The target is a cupin type-2 domain-containing protein from a Rhodospirillaceae bacterium.

Target sequence: MTHALAHTYDVSEREMIVETRDVRVHTLLLTAGQTIPWHKHSNVDDTFLCMTGKMTIRTDSEDAEISLKPGERYTAPAGVGHFVEPATDEGTKFLLIQAVGQHDYIPLDDPA

Starting binder: NEEEEEKEKMIAEIMEGIIELLIEVLKKAGKPVEVIGAEINPSEVPPYLNLTLRIKEGDEWKDVHFKIVFYTAKDLNQ

Computed backbone of the complex, before any changes:
């Protein structure tokens, strides 16, 4: 039940790299038009590191909108809603680290 | 040529940054970690990183082997 909604969006590739009780590390590939919809996590921070392409992260915090090029990283803290998309039609591949704590996925409505 | 060499250097730095970040996070989570092997291949097509980590969880050490590939969506849609 708790993880069923984590698979409600399409990605072109998702690979789990490390999974422990309180740390998850994956790589994700988003093609043009694919997004990670607005969501948040109760306990873990989400750390993104751009590997290829360029990505945009939107948040419901003061940071609002973050752009990452390869090598750059951003951490969305626990409790902060966020949304992820490729910045260009080349798409983006990135590392996602979810730590430290019990994982959940809380979908959020799109902001008006 | 010089453009390819600069691109490879940038990719290698990103690969090294990934390794450092993984170690940083696992240590912060209280999980002893050792890098058993790291092979950085920024000049390959596509570029890739082979990594072997030895991670202690509970009383057991386990080896985790993985490959991180640096391709774009364009690479998949050809």
């Amino acid at each position: 039940m708790t993880h069923a909604l984590a698979h409600t969006y399409d990605v072109s590739e998702r690979e789990m790299i490390v999974e422990t009780r309180d740390v998850r590390v994956h790589t994700l590939l988003l093609t043009a038009g694919q997004t990670i919809p607005w969501h948040k996590h109760s306990n873990v921070d989400d750390t993104f590191l751009c590997m290829t392409g360029k990505m945009t992260i939107r948040t419901d915090s003061e940071d609002a909108e973050i752009s990452l090029k390869p090598g750059e990283r951003y951490t969305a803290p626990a409790g902060v809603g966020h949304f992820v998309e490729p910045a260009t039609d080349e798409g983006t591949k990135f590392l996602l680290i979810q730590a430290v704590g019990q994982h959940d996925y809380i979908p959020l409505d799109d902001p008006a | 040529n010089e453009e390819e060499e600069e691109k490879e250097k940038m990719i290698a730095e990103i690969m090294e940054g990934i390794i450092e970040l993984l170690i940083e996070v696992l240590k912060k989570a209280g999980k002893p970690v050792e890098v058993i092997g790291a092979e950085i291949n920024p000049s390959e097509v596509p570029p890739y990183l082979n990594l072997t980590l030895r991670i202690k969880e509970g009383d057991e050490w386990k080896d985790v082997h993985f490959k991180i590939v640096f391709y774009t969506a364009k690479d998949l849609n050809q």

Every structure and binding outcome here is computed, and none has been measured.

## Candidate 1: L21K, F70V, A73G

The binder's L21 rests against target L49, R73 and I97, and its F70 against target M51 and T52, while its A73 grazes the surface. With these changes, predicted binding worsens sharply, so the starting binder remains the working design. No reliable pose emerges. Putting lysine's charge among hydrophobic side chains is one plausible cause.

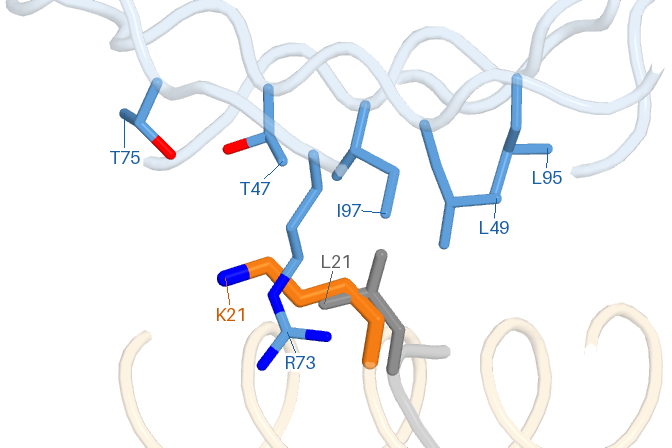
L21K near target L49, R73 and I97, with the old side chain gray, the new one orange and target residues blue. The close-ups each come from a single predicted structure, whose polar contacts are dashed; the discussion ignores those that don't recur across predictions.

## Candidate 2: E57K, F66N

On the binder's strands, E57 meets target T20 and R21, and F66 covers target I17 and V18. This form is predicted to perform on a par with the working design and is set aside. K57 makes no lasting contact, but N66 keeps target I17 and binder L53 picks up target V18, perhaps compensating.

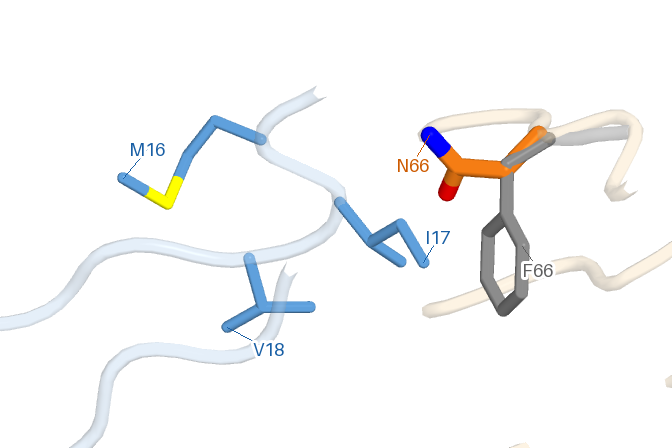
F66N beside target M16, I17 and V18.

## Candidate 3: K31F, L76N

Binder loop residue K31 touches target T20 and forms a salt bridge with D22. In the second helix, L76 touches target L29. The working design is by far the better predicted binder of the two. F31 keeps target T20 but cannot pair with the acid, and polar N76 disengages. Either loss could matter.

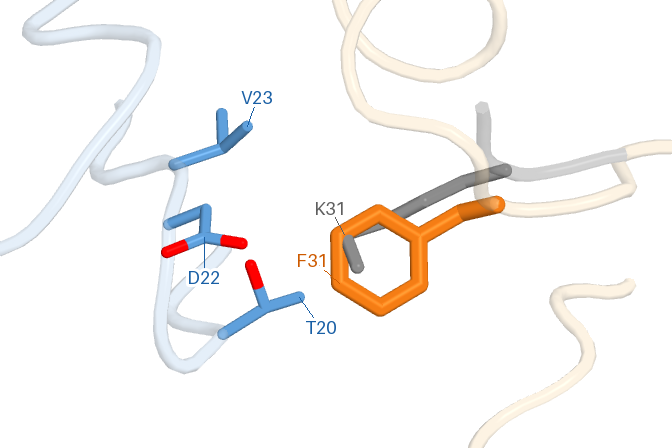
K31F beside target T20, D22 and V23.

## Candidate 4: I40Q, Y71P

Binder I40 has no stable target contact, while Y71 touches target E13 and hydrogen-bonds to T52 through the backbone. With both changes present, the predicted hold tightens, and this becomes the working design. Q40 stays unengaged, P71 nestles against target T52 and K93, and binder L76 reaches target T92. Proline may help by stiffening its loop, though it is not tested alone.

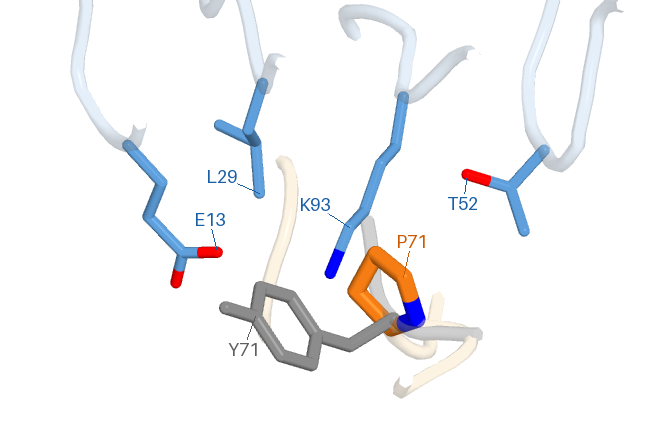
Y71P near target E13, T52 and K93.

## Candidate 5: A29I, N77Q

In the binder's first helix, A29 sits against target V100; in the second, N77 brushes target D89 and E90. Predicted binding worsens with this pair. I29 still meets target V100, but Q77 drifts free and the binder loses contacts with target T20 and R21. The bulkier isoleucine may displace its neighbours.

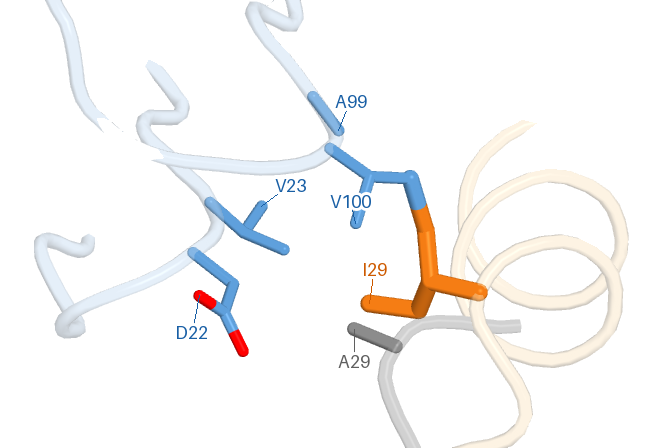
A29I near target V23, A99 and V100.

## Candidate 6: K31R

Binder K31 touches target T20 and pairs with D22, close to the positive R21. The arginine form is predicted to match the working design and is not kept. R31 reproduces those contacts, probably because it carries the same charge on a similarly flexible arm.

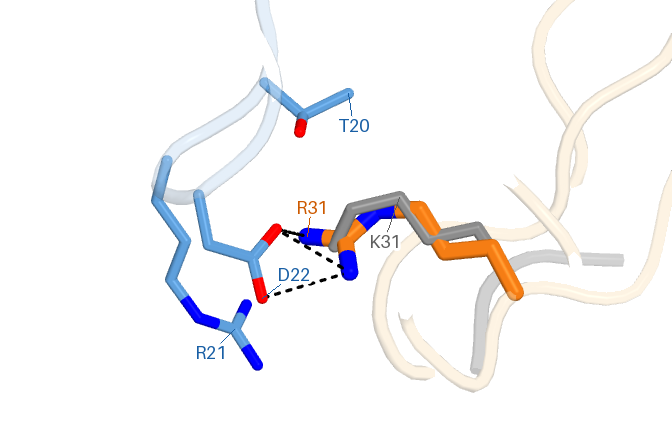
K31R beside target T20, R21 and D22.

## Candidate 7: K31R, V69A

The same swap beside target D22 now accompanies a change at binder V69, which makes a backbone hydrogen bond with target K93. Neither this candidate nor the working design is the better predicted binder, so nothing carries forward. R31 adds a hydrogen bond to target T20. A69 retains the backbone bond, which apparently does not need valine's side chain.

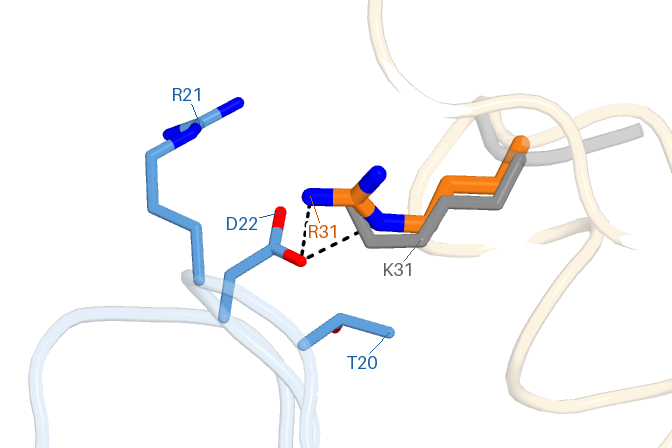
K31R with target T20, R21 and D22.

## Candidate 8: I18S, L53V, Q78T

Binder I18 lies on target L49, M51 and L95. The binder's L53 has no lasting contact, and its Q78 skims target T31. With these changes, the modelled hold loosens. S18 hardly reaches its patch, and neither V53 nor T78 engages. A polar hydroxyl may suit that greasy surface poorly.

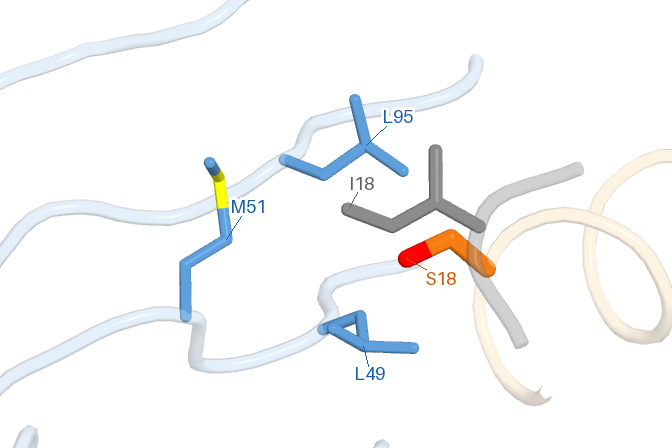
I18S facing target L49, M51 and L95.

## Candidate 9: L76I

Binder L76 currently leans on target T92. This single change improves predicted binding and joins the working design. I76 meets target E90 instead, while binder L22, V25 and L26 find target I97, T47 and V23, respectively, and some packing on target T20 and V25 disappears. Moving the side chain's branch point seems to reseat the distant first helix.

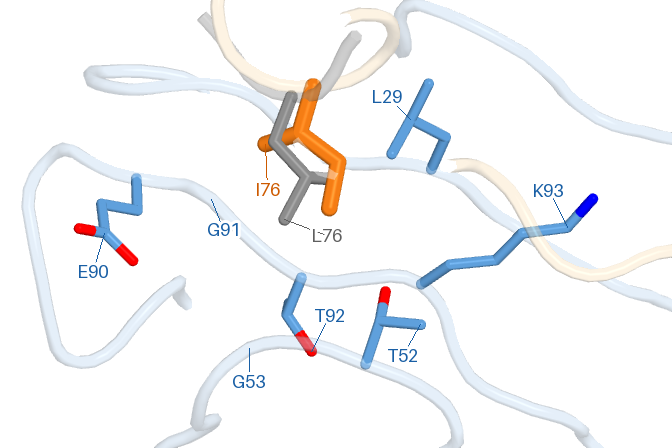
L76I near target L29, E90 and T92.

## Candidate 10: I14R, E20L, P71F

Binder I14 covers target P70 and G71, binder E20 grazes target R73, and binder P71 meets target T52 and K93. This form is predicted to perform far worse than the working design. The pose shifts, with R14 bonding to the backbone of target M51, F71 making a backbone bond with target T52, and L20 unengaged. Charge at 14 or a looser loop could be responsible.

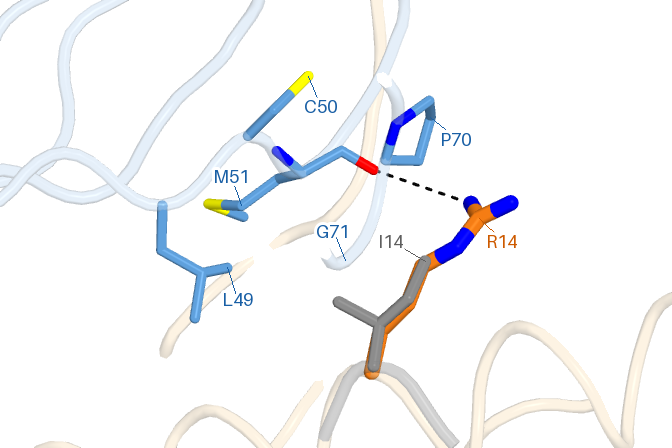
I14R near target M51, P70 and G71.

## Candidate 11: V25L, P71T

Binder V25 contacts target T47 and I97, while its P71 rests on target T52 and K93. Of the two designs, the working one is expected to bind better. L25 keeps the same partners, and T71 even adds hydrogen bonds to target E13 and K93. The new contacts do not explain the decline, though losing proline's rigidity might.

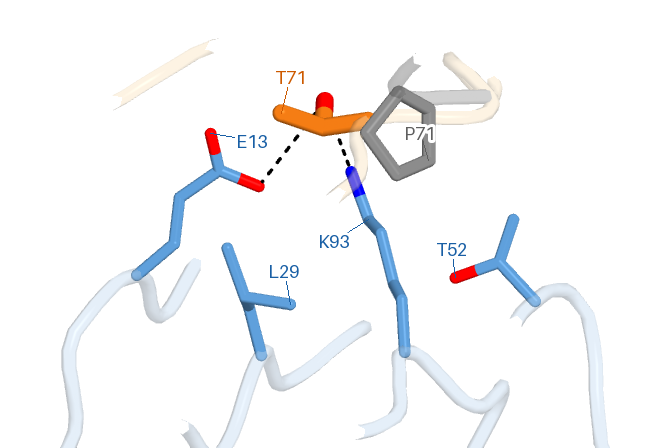
P71T near target E13, T52 and K93.

## Candidate 12: I18A, K31Y, F66K

Binder I18 touches target L49 and L95, binder K31 meets target D22 and V100, and binder F66 covers target I17, V18 and V25. With all three changes, the predicted hold tightens, giving a new working design.

A18 only skims its patch, but Y31 lies against target T20 and D22 and hydrogen-bonds to both. K66 forms a salt bridge with target E15, bonds to the backbone of target M16 and retains target I17. Both side chains combine a nonpolar body with a polar tip, which may suit these mixed surfaces, although no change can be credited alone.

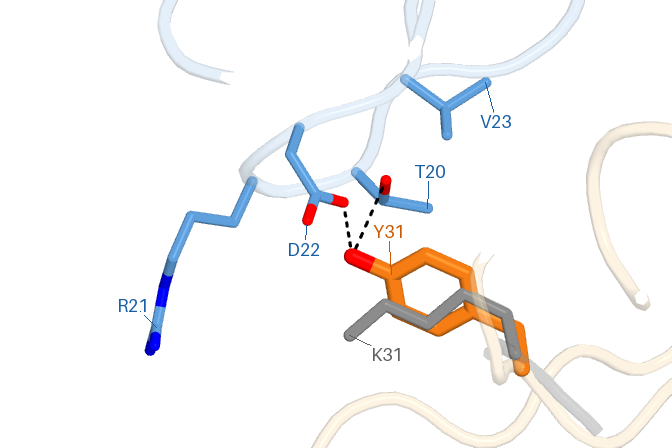
K31Y near target T20 and D22, with the old binder laid onto the new pose.

## Candidate 13: E57L

Binder E57 touches target T20 and hydrogen-bonds to the backbone of target R21. Predicted binding holds with leucine, and the working design stays. L57 keeps the packing without the bond, suggesting that the bond is dispensable.

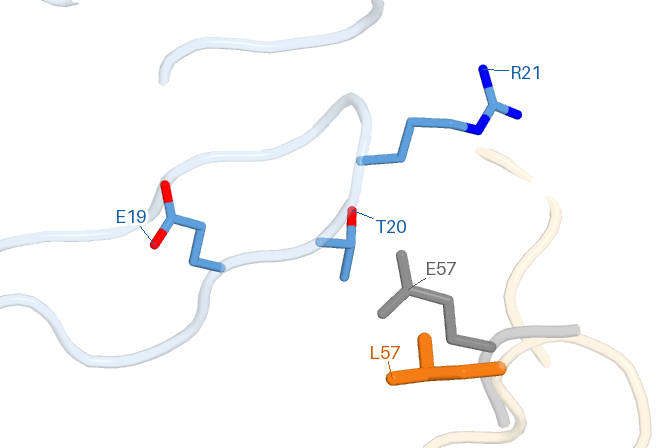
E57L beside target E19, T20 and R21.

## Candidate 14: V25T, I76L

Binder V25 meets target I97, and binder I76 now lies on target L29 and T52. This form is predicted to equal the working design and is not adopted. T25, shaped like valine, keeps target I97, while L76 keeps target T52. Isoleucine's earlier advantage may depend on the surrounding sequence.

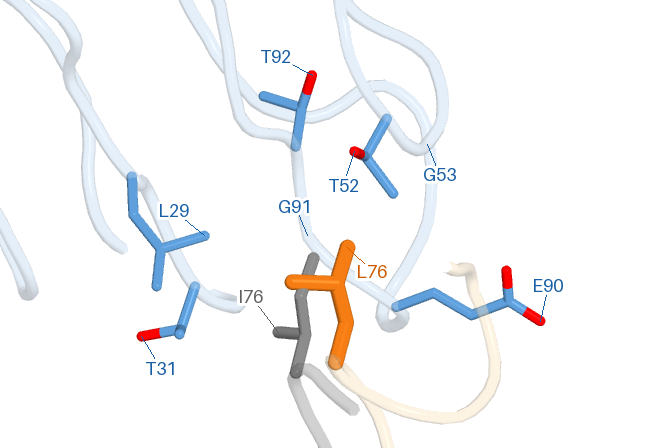
I76L near target L29, T52 and E90.

## Candidate 15: F70E

The ring of binder F70 rests on target M51. Between this candidate and the working design, the prediction favors the working design. E70 still touches the methionine, but binder E24 loses its salt bridge with target R73. A carboxylate is probably a poor partner for methionine's nonpolar side chain.

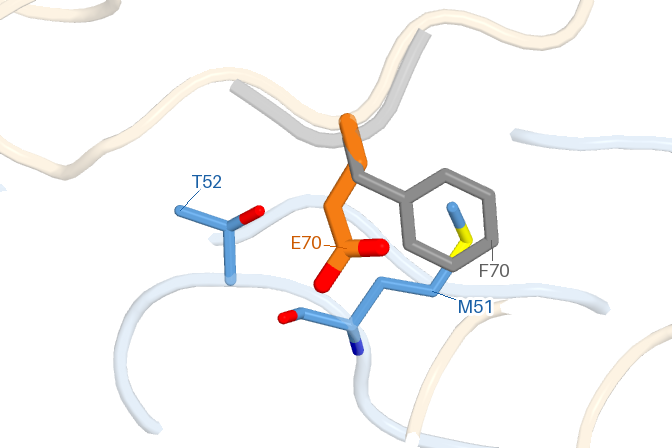
F70E beside target M51 and T52.

## Candidate 16: G17A, L26V

In the binder's first helix, G17 brushes target L49, and L26 contacts target V18 and V23. With both changes, the hold is expected to stay about the same, and neither is kept. A17 remains peripheral and the shorter V26 scarcely reaches its partners. A new contact between binder Y31 and target V23 may compensate.

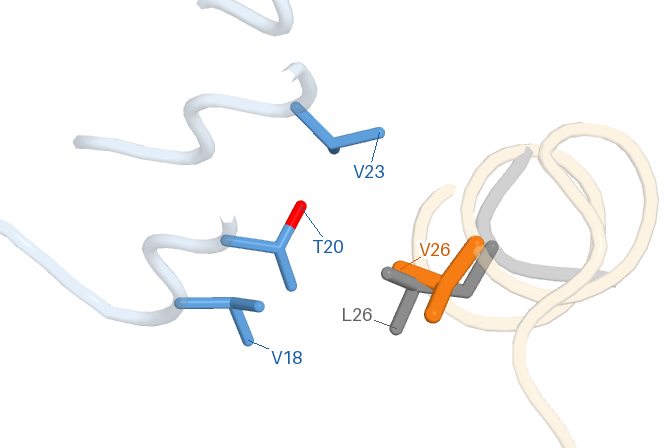
L26V near target V18, T20 and V23.

## Candidate 17: Y31K, K66E, V69T

Binder Y31 bonds to target T20 and D22, its K66 pairs with target E15, and its V69 makes the backbone bond with target K93. Predicted binding falls steeply under these changes. T69 adds a bond to target K93, but K31 disengages and E66 puts a negative charge beside target E15. Repulsion and the lost tyrosine contacts are both likely contributors.

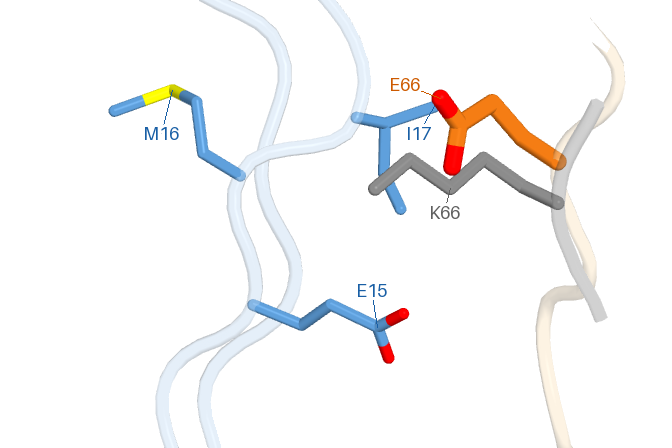
K66E beside target E15, M16 and I17.

## Candidate 18: L22W, P71L

Binder L22 fits against target V18 and V25, while binder P71 touches target K93 and has a backbone bond with T52. This form fares far worse in prediction than the working design. W22 spreads over target I17, V25 and L95, and L71 reaches target L29, but the salt bridge to target R73 disappears. Tryptophan's bulk or the loss of proline may unsettle the fit.

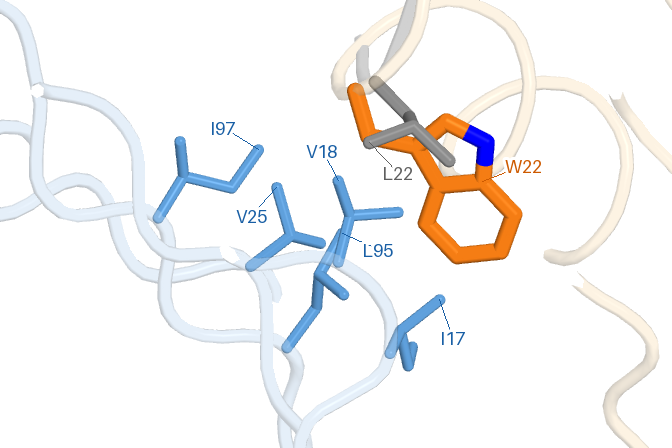
L22W among target I17, V18, V25 and L95.

## Candidate 19: I14D, F70L

Binder I14 lies over target P70 and G71, and binder F70 over target M51. With this pair, the predicted hold loosens greatly. D14 keeps only target G71, L70 loses touch, and bonds to target R73 and K93 vanish. Disturbing both hydrophobic contacts seems to weaken the wider interface.

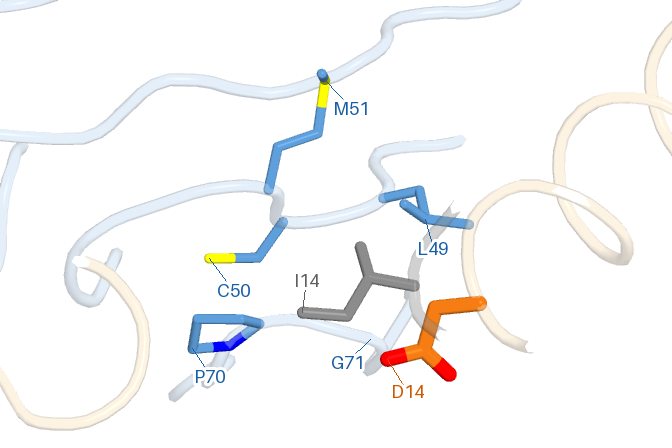
I14D near target M51, P70 and G71.

## What this target wants

The best design is candidate 12, predicted to bind far better than the start. It carries I18A, K31Y, I40Q, F66K, Y71P and L76I.

Final binder: NEEEEEKEKMIAEIMEGAIELLIEVLKKAGYPVEVIGAEQNPSEVPPYLNLTLRIKEGDEWKDVHKKIVFPTAKDINQ

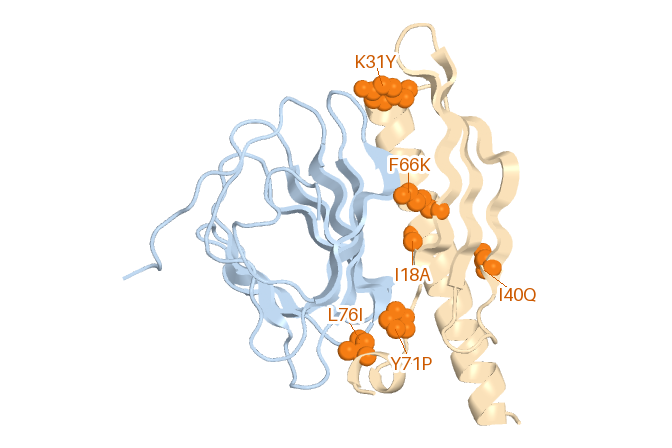
The final complex, with the target pale blue, the binder pale orange and side chains that differ from the start as orange spheres.

The predictions favor a hydrophobic helix face, with binder I14, L21, L22, V25 and L26 covering the surface around target P70, L49, I97 and V18, edged by a salt bridge from binder E24 to target R73. They also favor phenylalanine at binder position 70 against target M51, proline at 71, and isoleucine or, in some contexts, leucine at 76.

Near the target's acids, the preferred binder side chains both pack and bond: tyrosine at 31 for target T20 and D22, and lysine at 66 for target E15. Binder position 69 works through its backbone, 57 tolerates variety, and alanine suffices at 18.

The predictions argue against glutamate at binder position 70. Less certainly, because these changes come in groups, they disfavor charge at 14 or 21, polar residues at 18 or 76, an acid at 66, extra bulk at 22 or 29, and replacing the proline at 71.